# Reshaping a minibinder's interface with a bacterial adenylyltransferase family protein

The starting design is a 64-residue minibinder that lays its second and third helices against an adenylyltransferase/cytidyltransferase family protein from a Gracilibacteria bacterium. Nothing here is measured experimentally: all structures and binding effects are computational predictions.

Target sequence, possibly a single domain: MSSAEQTPTDAKNRSKNSPKKHFSHVMCFGTFDIFHPGHEYYLTEASRFADHMTIVIARDHRVFSGKGRDPVHTELLRRDIVERSFPDASVILGNESDIFAPIRDLHPDLLVFGYDQKVPESKIREIFPHIEIVRVGGYEVDKYKSSILRNEIKIQN

Starting binder: MPLTESEIDRVERSDNEPARFYLRLIQEFAEEARHSGGEKRRELRQHVRGLREFLRRLMRANGI

Predicted starting complex, target first:
């Protein structure tokens, strides 16, 4: 039960430095309400891991349930904006009742999340032990989050 | 209401990347609507109307 050949850091680093298109199918998740360069960075980095990318758009009611407010753009608009920005990806609406349905139905071999995205990672690993999970860094996230909040406050006023 | 030439010019001259992004989306969805029919055309026109309203709010919020 000894693994003295590699340090955990070295093994982890090699695993995380996978080459472009290392996987067959990456799946990404998000609300993507007011689409901005941080979203673009996340999806661009995710797309480099796989031959095909599916992007799952959070449904309106799930956004309301999770954040206590409606999104600025409807789920259909959010889907169409992302699809236009990433025309080679498959952009779909999430399942109304089962957040795991896209993973179960489409069988990605990689899930990519944003660096601070709240996800039930332990539950995902329990249900889908063979799917790899990677997190990518943010790009000017605080700047764009502040801009979104400022606009929402002014719209409400 | 369609964006005015002045609104378009102000956005294009600004350094505000979100505003320029939304202007591009409006133009692209409007063009796609012109080449679509039925429910898709109606949906795209609804997108364009909503995006124009949002862009105007964004312009006001950012002094454009």
């Amino acid at each position: 039960m000894s693994s003295a050949e590699q340090t955990p850091t070295d093994a982890k680093n090699r695993s995380k430095n996978s080459p472009k298109k290392h996987f067959s199918h990456v799946m990404c998740f998000g609300t993507f309400d007011i689409f901005h360069p941080g979203h673009e960075y996340y999806l661009t980095e995710a797309s480099r891991f796989a031959d095909h990318m599916t992007i799952v758009i959070a449904r309106d009611h799930r956004v309301f349930s999770g954040k206590g407010r409606d999104p600025v753009h409807t789920e259909l608009l959010r889907r169409d904006i992302v699809e236009r920005s990433f025309p080679d990806a498959s952009v779909i609406l999430g399942n109304e009742s089962d957040i795991f349905a896209p993973i179960r139905d489409l069988h990605p071999d990689l899930l990519v999340f944003g660096y601070d995205q709240k996800v039930p990672e332990s539950k995902i690993r329990e249900i889908f032990p063979h799917i790899e999970i990677v997190r990518v860094g943010g790009y000017e996230v605080d700047k764009y989050k502040s801009s979104i909040l400022r606009n929402e406050i002014k719209i409400q006023n | 209401m369609p964006l005015t030439e002045s609104e378009i010019d102000r956005v294009e001259r600004s350094d505000n990347e979100p505003a320029r992004f939304y202007l591009r989306l409006i133009q692209e969805f409007a063009e796609e609507a012109r080449h679509s029919g039925g429910e898709k055309r109606r949906e795209l026109r609804q997108h364009v109307r909503g995006l124009r309203e949002f862009l105007r709010r964004l312009m006001r919020a950012n002094g454009i």

On binder helix 2, Phe21, Leu25 and Phe29 gather around target Ile81. Binder Tyr22 hydrogen-bonds to target His73, while Glu28 and Glu32 form salt bridges with target Arg84. On helix 3, Glu43 pairs with target Arg79, His47 hydrogen-bonds to target Asp80, and Leu51 rests on target Leu77. Binder Phe54 lies against target Ile34, Val72, His73 and Ile155.

Each trial changes the binder and is compared with the running best, initially this design.

## Trial 1: p.Tyr22Ser/p.Ala61Glu

Binding-wise, the p.Tyr22Ser/p.Ala61Glu variant is predicted to be severely impaired. Tyr22 packs against target Ile34 and His73 and hydrogen-bonds to the latter, whereas the short serine makes no lasting contact. Ala61 rests on target Lys154, but glutamate only grazes that stretch of chain. Binder Phe29 also leaves target Ile81. Losing the tyrosine is a plausible cause, though the pair cannot be separated here. Neither substitution is kept.

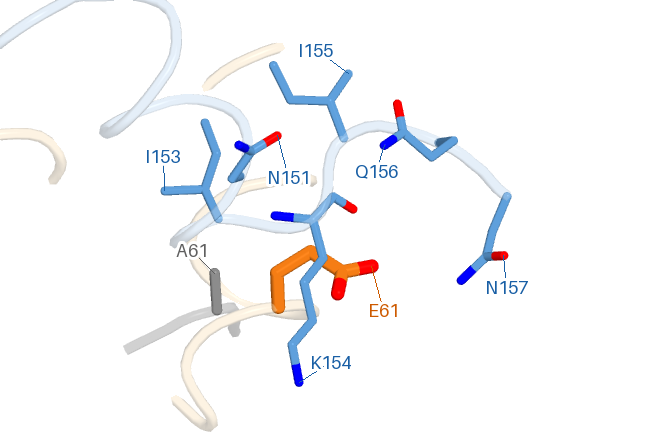
The p.Ala61Glu site near target Ile153, Lys154, Ile155 and Asn157, with the old side chain gray, the new one orange and target residues blue. The close-ups each come from a single predicted structure, whose polar contacts are dashed; a bond that most other predictions lack is treated as absent in the text.

## Trial 2: p.Leu58Asp

With p.Leu58Asp introduced, the binder's predicted affinity for the target falls sharply. Leu58, on helix 3, has no persistent target contact, and aspartate adds a hydrogen bond to target Asn151. However, Tyr22 loses its bond to target His73, and Phe54 loses target Ile155. The leucine may support neighboring side chains in a way that a small, charged residue cannot. It stays.

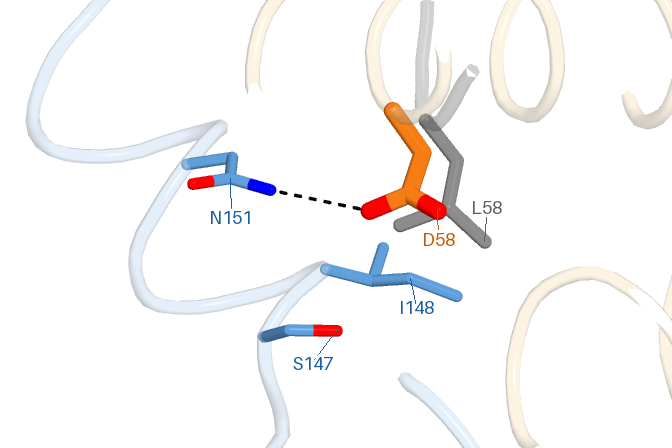
The p.Leu58Asp substitution beside target Ser147, Ile148 and Asn151.

## Trial 3: p.Glu28Arg/p.His47Arg

What p.Glu28Arg/p.His47Arg does, basically, is greatly reduce predicted binding. Glu28 normally pairs with target Arg84, while His47 fits against target Leu76, Leu77 and Asp80. The variant cannot be placed reliably on the target, so its contacts are unknown. Charge repulsion at position 28 and crowding at position 47 are both possible. The pair is dropped.

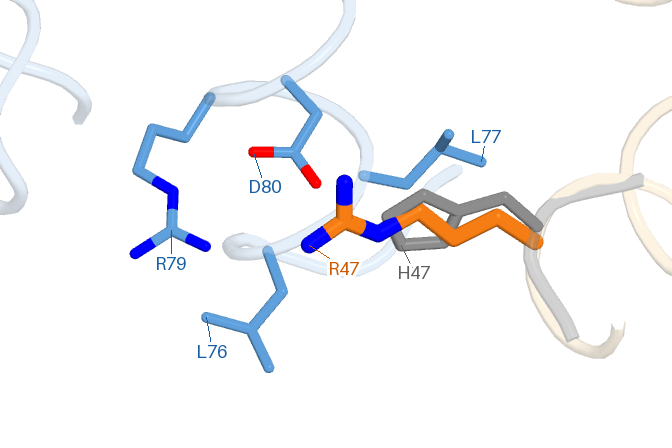
The p.His47Arg site, with the variant overlaid on the earlier design's pose, near target Leu76, Leu77, Arg79 and Asp80.

## Trial 4: p.Tyr22Gln

In the model, the p.Tyr22Gln variant binds far less well. Glutamine can form hydrogen bonds, yet it merely brushes target Phe35 and reproduces none of tyrosine's contacts with target Ile34 and His73. This single substitution suggests that polarity is not enough, and that the ring supplies both packing surface and reach. Tyr22 is retained.

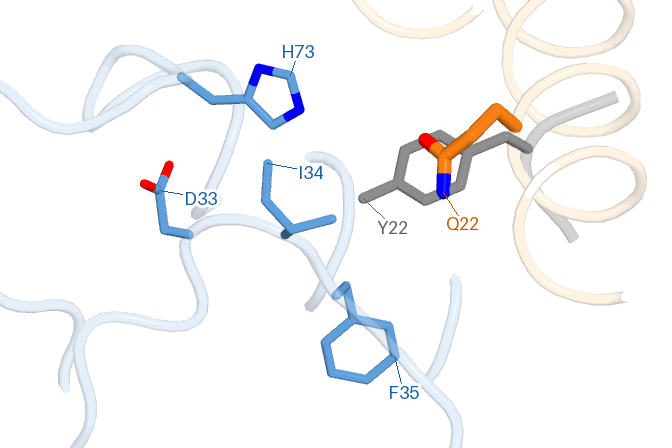
The p.Tyr22Gln substitution among target Asp33, Ile34, Phe35 and His73.

## Trial 5: p.Leu51Phe

With p.Leu51Phe in place, computed affinity drops steeply. Leucine packs against target Leu77, but the phenylalanine variant yields no trustworthy binding pose. Both side chains are hydrophobic, so the larger, rigid ring may be the problem, although there are no contacts to confirm this. The running best is unchanged.

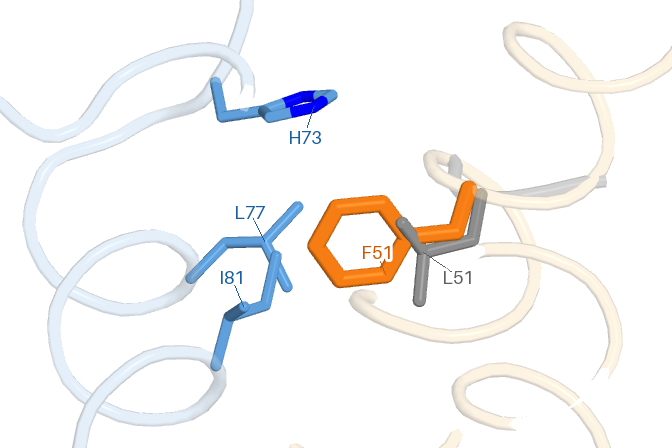
The p.Leu51Phe variant superimposed on the earlier design's pose, beside target His73, Leu77 and Ile81.

## Trial 6: p.Phe54His

The predicted effect of p.Phe54His is a large loss of binding. Phenylalanine spans target Ile34, Val72, His73 and Ile155, while histidine holds only Val72. Binder Arg57 also loses target Ile155. A smaller, more polar ring seems a poor cover for this mostly hydrophobic patch, and the substitution is discarded.

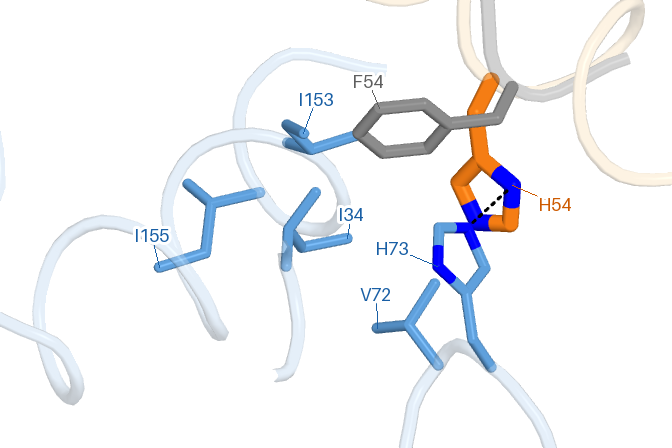
The p.Phe54His substitution with target Ile34, Val72, His73, Ile153 and Ile155.

## Trial 7: p.Pro18Ile

Binding-wise, the p.Pro18Ile variant is predicted to be improved. Pro18, near the start of helix 2, makes no consistent contact with the target. Isoleucine reaches the loop residue His36 on the target and packs against it. The benefit probably comes from extending the interface with a nonpolar side chain. This variant becomes the running best.

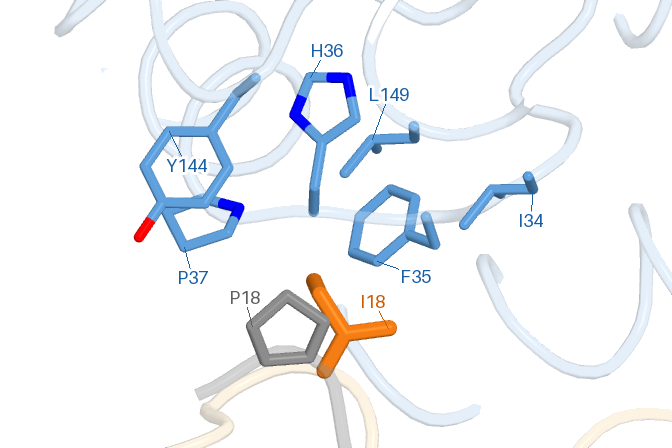
The p.Pro18Ile substitution near target Phe35, His36, Pro37, Tyr144 and Leu149.

## Trial 8: p.Glu17Arg

With p.Glu17Arg introduced, predicted affinity rises. In the running best, Glu17 hydrogen-bonds to target Tyr144. Arginine instead bonds to target Tyr139 and packs against target Pro37, making use of both its polar tip and its long stem. Next door, Ile18 gains target Tyr144 and Leu149, although Phe54 loses target Ile155. Closer seating of this end of helix 2 may explain the gain. Arg17 is carried forward with Ile18.

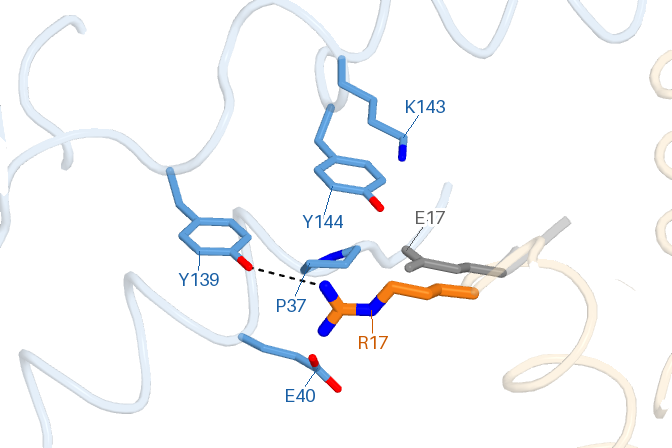
The p.Glu17Arg substitution near target Pro37, Glu40, Tyr139 and Tyr144.

## Trial 9: p.Ile18Met/p.Phe29Leu

What p.Ile18Met/p.Phe29Leu does is reduce modelled binding. Methionine keeps isoleucine's contacts and adds target Pro37, but Leu29 touches only target Arg84, giving up phenylalanine's packing on Asp80 and Ile81. Binder Arg17 gains a salt bridge with target Glu40, while the bridges from Glu28 and Glu43 disappear, as does the bond from Tyr22 to target His73. The smaller residue at position 29 is a reasonable suspect, but neither change is tested alone. Both are set aside.

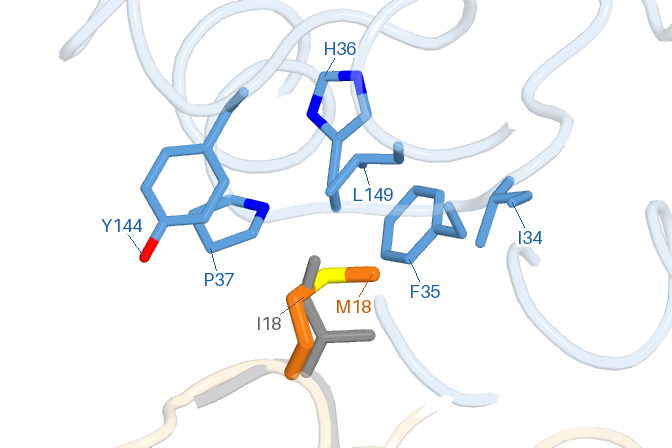
The p.Ile18Met site near target His36, Pro37, Tyr144 and Leu149.

## Trial 10: p.Leu51Phe

Made now alongside Arg17 and Ile18, p.Leu51Phe again leaves predicted binding badly impaired. This time a pose is available, and the ring touches target His73 and Ile81 as well as Leu77. Binder Phe29 shifts from target Ile81 to Leu77, Tyr22 loses a hydrogen bond that it makes to the target's Phe35 backbone in the running best, and Glu43 parts from target Arg79. Arg17 picks up target Glu40. The ring appears to win its extra contacts by displacing its neighbors, so Leu51 stays.

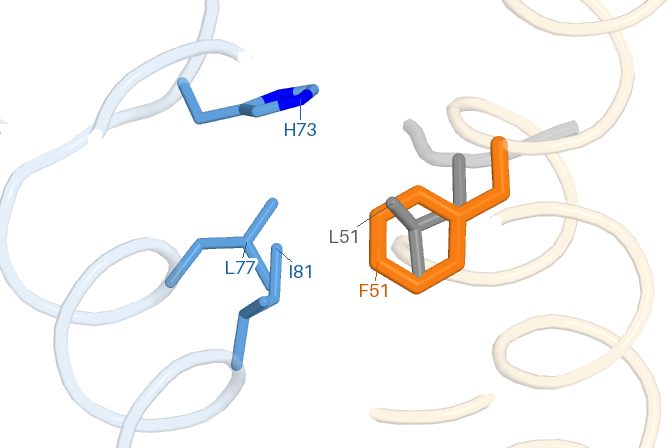
The p.Leu51Phe substitution against target His73, Leu77 and Ile81.

## Trial 11: p.Leu51Ile

With p.Leu51Ile introduced, computed affinity holds roughly steady. Isoleucine packs on target Leu77 just as leucine does. Taken with the phenylalanine trials, this suggests that the site suits a medium-sized aliphatic residue and cares little where it branches. The running best keeps leucine.

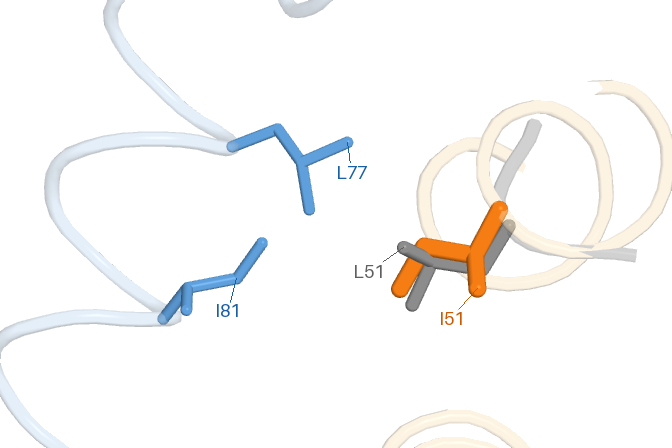
The p.Leu51Ile substitution beside target Leu77 and Ile81.

## Trial 12: p.Phe54Tyr

In essence, p.Phe54Tyr leaves predicted binding about as it was. Phe54 now packs on target Ile34, Val72, His73 and Ile153. Tyrosine retains Ile34 and His73 and adds a hydrogen bond to the target's Leu149 backbone. Ala61 gains target Glu152, but Tyr22 loses its bond to the target's Phe35 backbone, Phe29 leaves target Ile81, and Leu58 leaves target Ile153. Gains and losses seem to cancel, with the six-membered ring preserving more packing than histidine does. Phe54 remains.

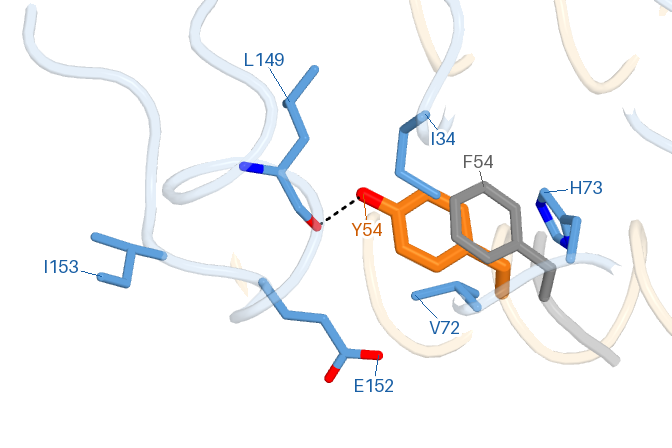
The p.Phe54Tyr substitution among target Ile34, Val72, His73, Leu149 and Ile153.

## Trial 13: p.Phe21Tyr

Binding-wise, the p.Phe21Tyr variant is predicted to be strongly impaired. Tyrosine keeps phenylalanine's packing on target Phe35 and Ile81 and adds a hydrogen bond to target Ser85, while Ile18 loses target Leu149. These modest changes do not explain so large a drop. Burying the hydroxyl may cost more than its bond repays. The substitution is not adopted.

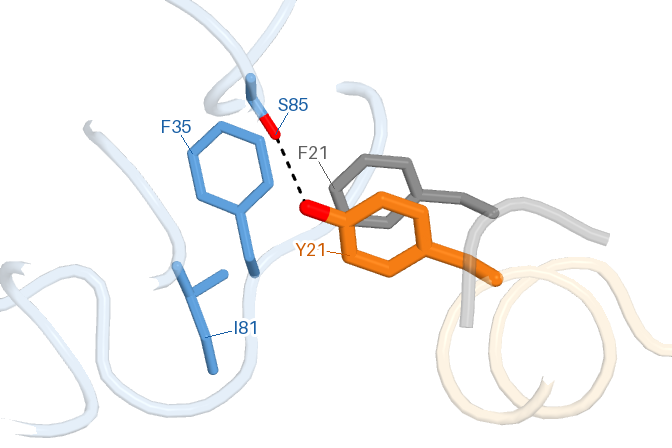
The p.Phe21Tyr substitution with target Phe35, Ile81 and Ser85.

## Trial 14: p.Tyr22Leu

With p.Tyr22Leu introduced, expected affinity falls a long way. Tyrosine packs on target His73 and hydrogen-bonds both to it and to the target's Phe35 backbone, whereas leucine finds no stable partner. Neither hydrophobic leucine nor polar glutamine can stand in, which suggests that the site needs ring and hydroxyl together. Tyr22 stays.

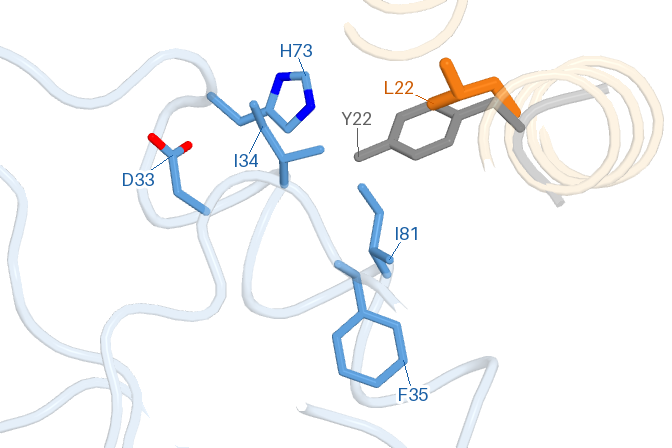
The p.Tyr22Leu substitution near target Asp33, Ile34, Phe35, His73 and Ile81.

## Trial 15: p.Leu51Glu/p.Phe54Met

What p.Leu51Glu/p.Phe54Met does is cut predicted binding drastically. Glu51 abandons target Leu77 to pack on and hydrogen-bond with target His73, which loses its bond to binder Tyr22. Met54 keeps only target Ile153 from phenylalanine's patch. Glu43 and His47 also lose contacts, while Tyr22, Phe29 and Ala61 gain some packing. A charge in a nonpolar site and the missing ring could each contribute. Neither is carried forward.

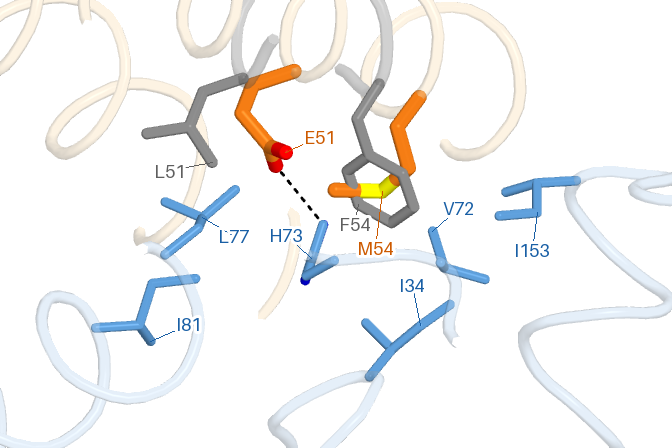
The p.Leu51Glu/p.Phe54Met pair near target Ile34, Val72, His73, Leu77 and Ile153.

## Trial 16: p.Glu43Asn

Modelled binding of the p.Glu43Asn variant is essentially unchanged. Glutamate forms a salt bridge with target Arg79 but also sits near the negatively charged target Asp80. Asparagine engages neither. Removing an attraction and a repulsion together probably costs little overall. The running best retains Glu43.

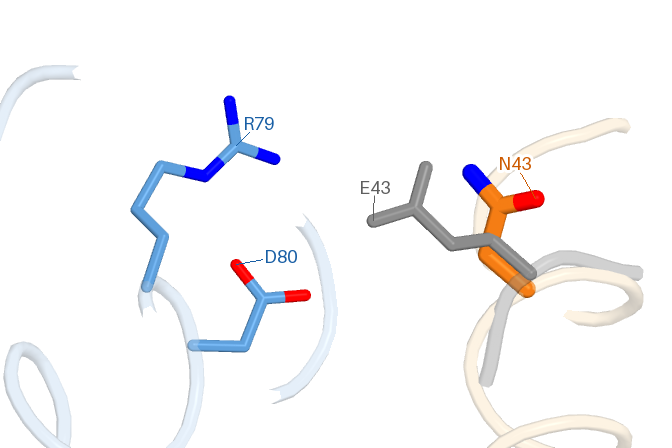
The p.Glu43Asn substitution beside target Arg79 and Asp80.

## Trial 17: p.Phe21Arg/p.Tyr22Ile

With p.Phe21Arg/p.Tyr22Ile introduced, predicted affinity plunges, and no dependable pose emerges. The pair removes both the ring that packs on target Phe35 and Ile81 and the tyrosine that bonds to target Phe35 and His73. Earlier single substitutions show that each position is sensitive, so either change might suffice. Both are rejected.

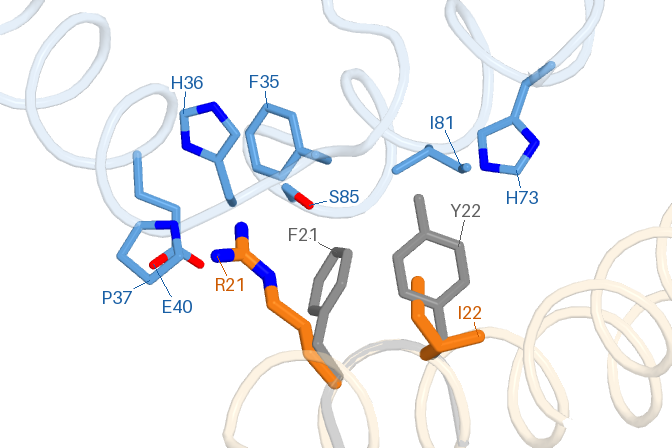
The p.Phe21Arg/p.Tyr22Ile variant laid over the earlier design's pose, near target Phe35, His36, His73, Ile81 and Ser85.

## Trial 18: p.Leu25Met/p.Leu58Phe

What p.Leu25Met/p.Leu58Phe does, basically, is boost predicted binding. Leu25 packs on target Ile81, whereas the longer methionine lies against target Arg84. Phe58 only skims target Glu152 and Ile153, where leucine packs on Ile153. Meanwhile, Tyr22 gains packing on target Ile81 and a hydrogen bond to the target's Asp33 backbone. The benefit may therefore be indirect, through a better-seated tyrosine, and cannot be assigned to either substitution alone. Both enter the running best.

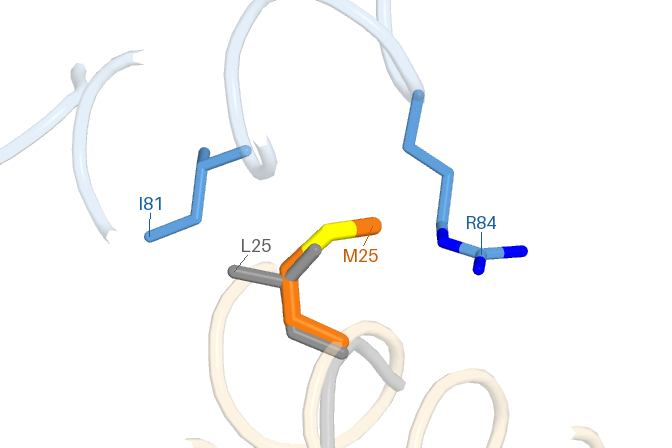
The p.Leu25Met site with target Ile81 and Arg84.

## The resulting design

The best design overall carries p.Glu17Arg/p.Pro18Ile/p.Leu25Met/p.Leu58Phe. It is predicted to bind far better than the starting design, and its interface is modelled with confidence.

Final binder: MPLTESEIDRVERSDNRIARFYLRMIQEFAEEARHSGGEKRRELRQHVRGLREFLRRFMRANGI

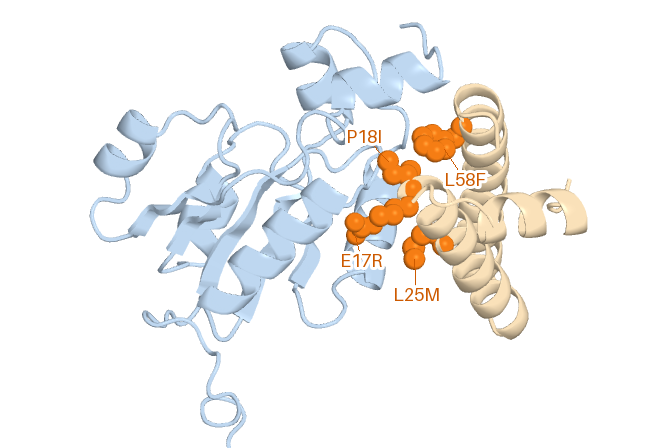
The final complex, with the target pale blue, the binder pale orange and side chains that differ from the start as orange spheres.

## What this target wants from a binder

The predictions favor an aromatic core: Phe21 against target Phe35 and Ile81, Tyr22 bonded to target His73 and the nearby loop backbone, and phenylalanine or tyrosine at position 54 over target Ile34 and His73. Position 51 suits leucine or isoleucine against target Leu77. Binder Phe29, Glu28 and His47 also look worth keeping against the target helix bearing Asp80 and Arg84, though they are only changed in pairs. The salt bridge from Glu43 appears dispensable.

Predicted gains come from extending helix 2's reach, with a nonpolar Ile18 against target His36, Tyr144 and Leu149 and a long, polar-tipped Arg17 against target Pro37 and Tyr139. Met25 and Phe58 are favored as a pair.

The models argue against replacing Tyr22, adding a hydroxyl at position 21, or placing phenylalanine at 51, histidine at 54 or aspartate at 58. Several of these changes create a new contact yet lower predicted binding, so each addition is best judged by what happens to the contacts around it.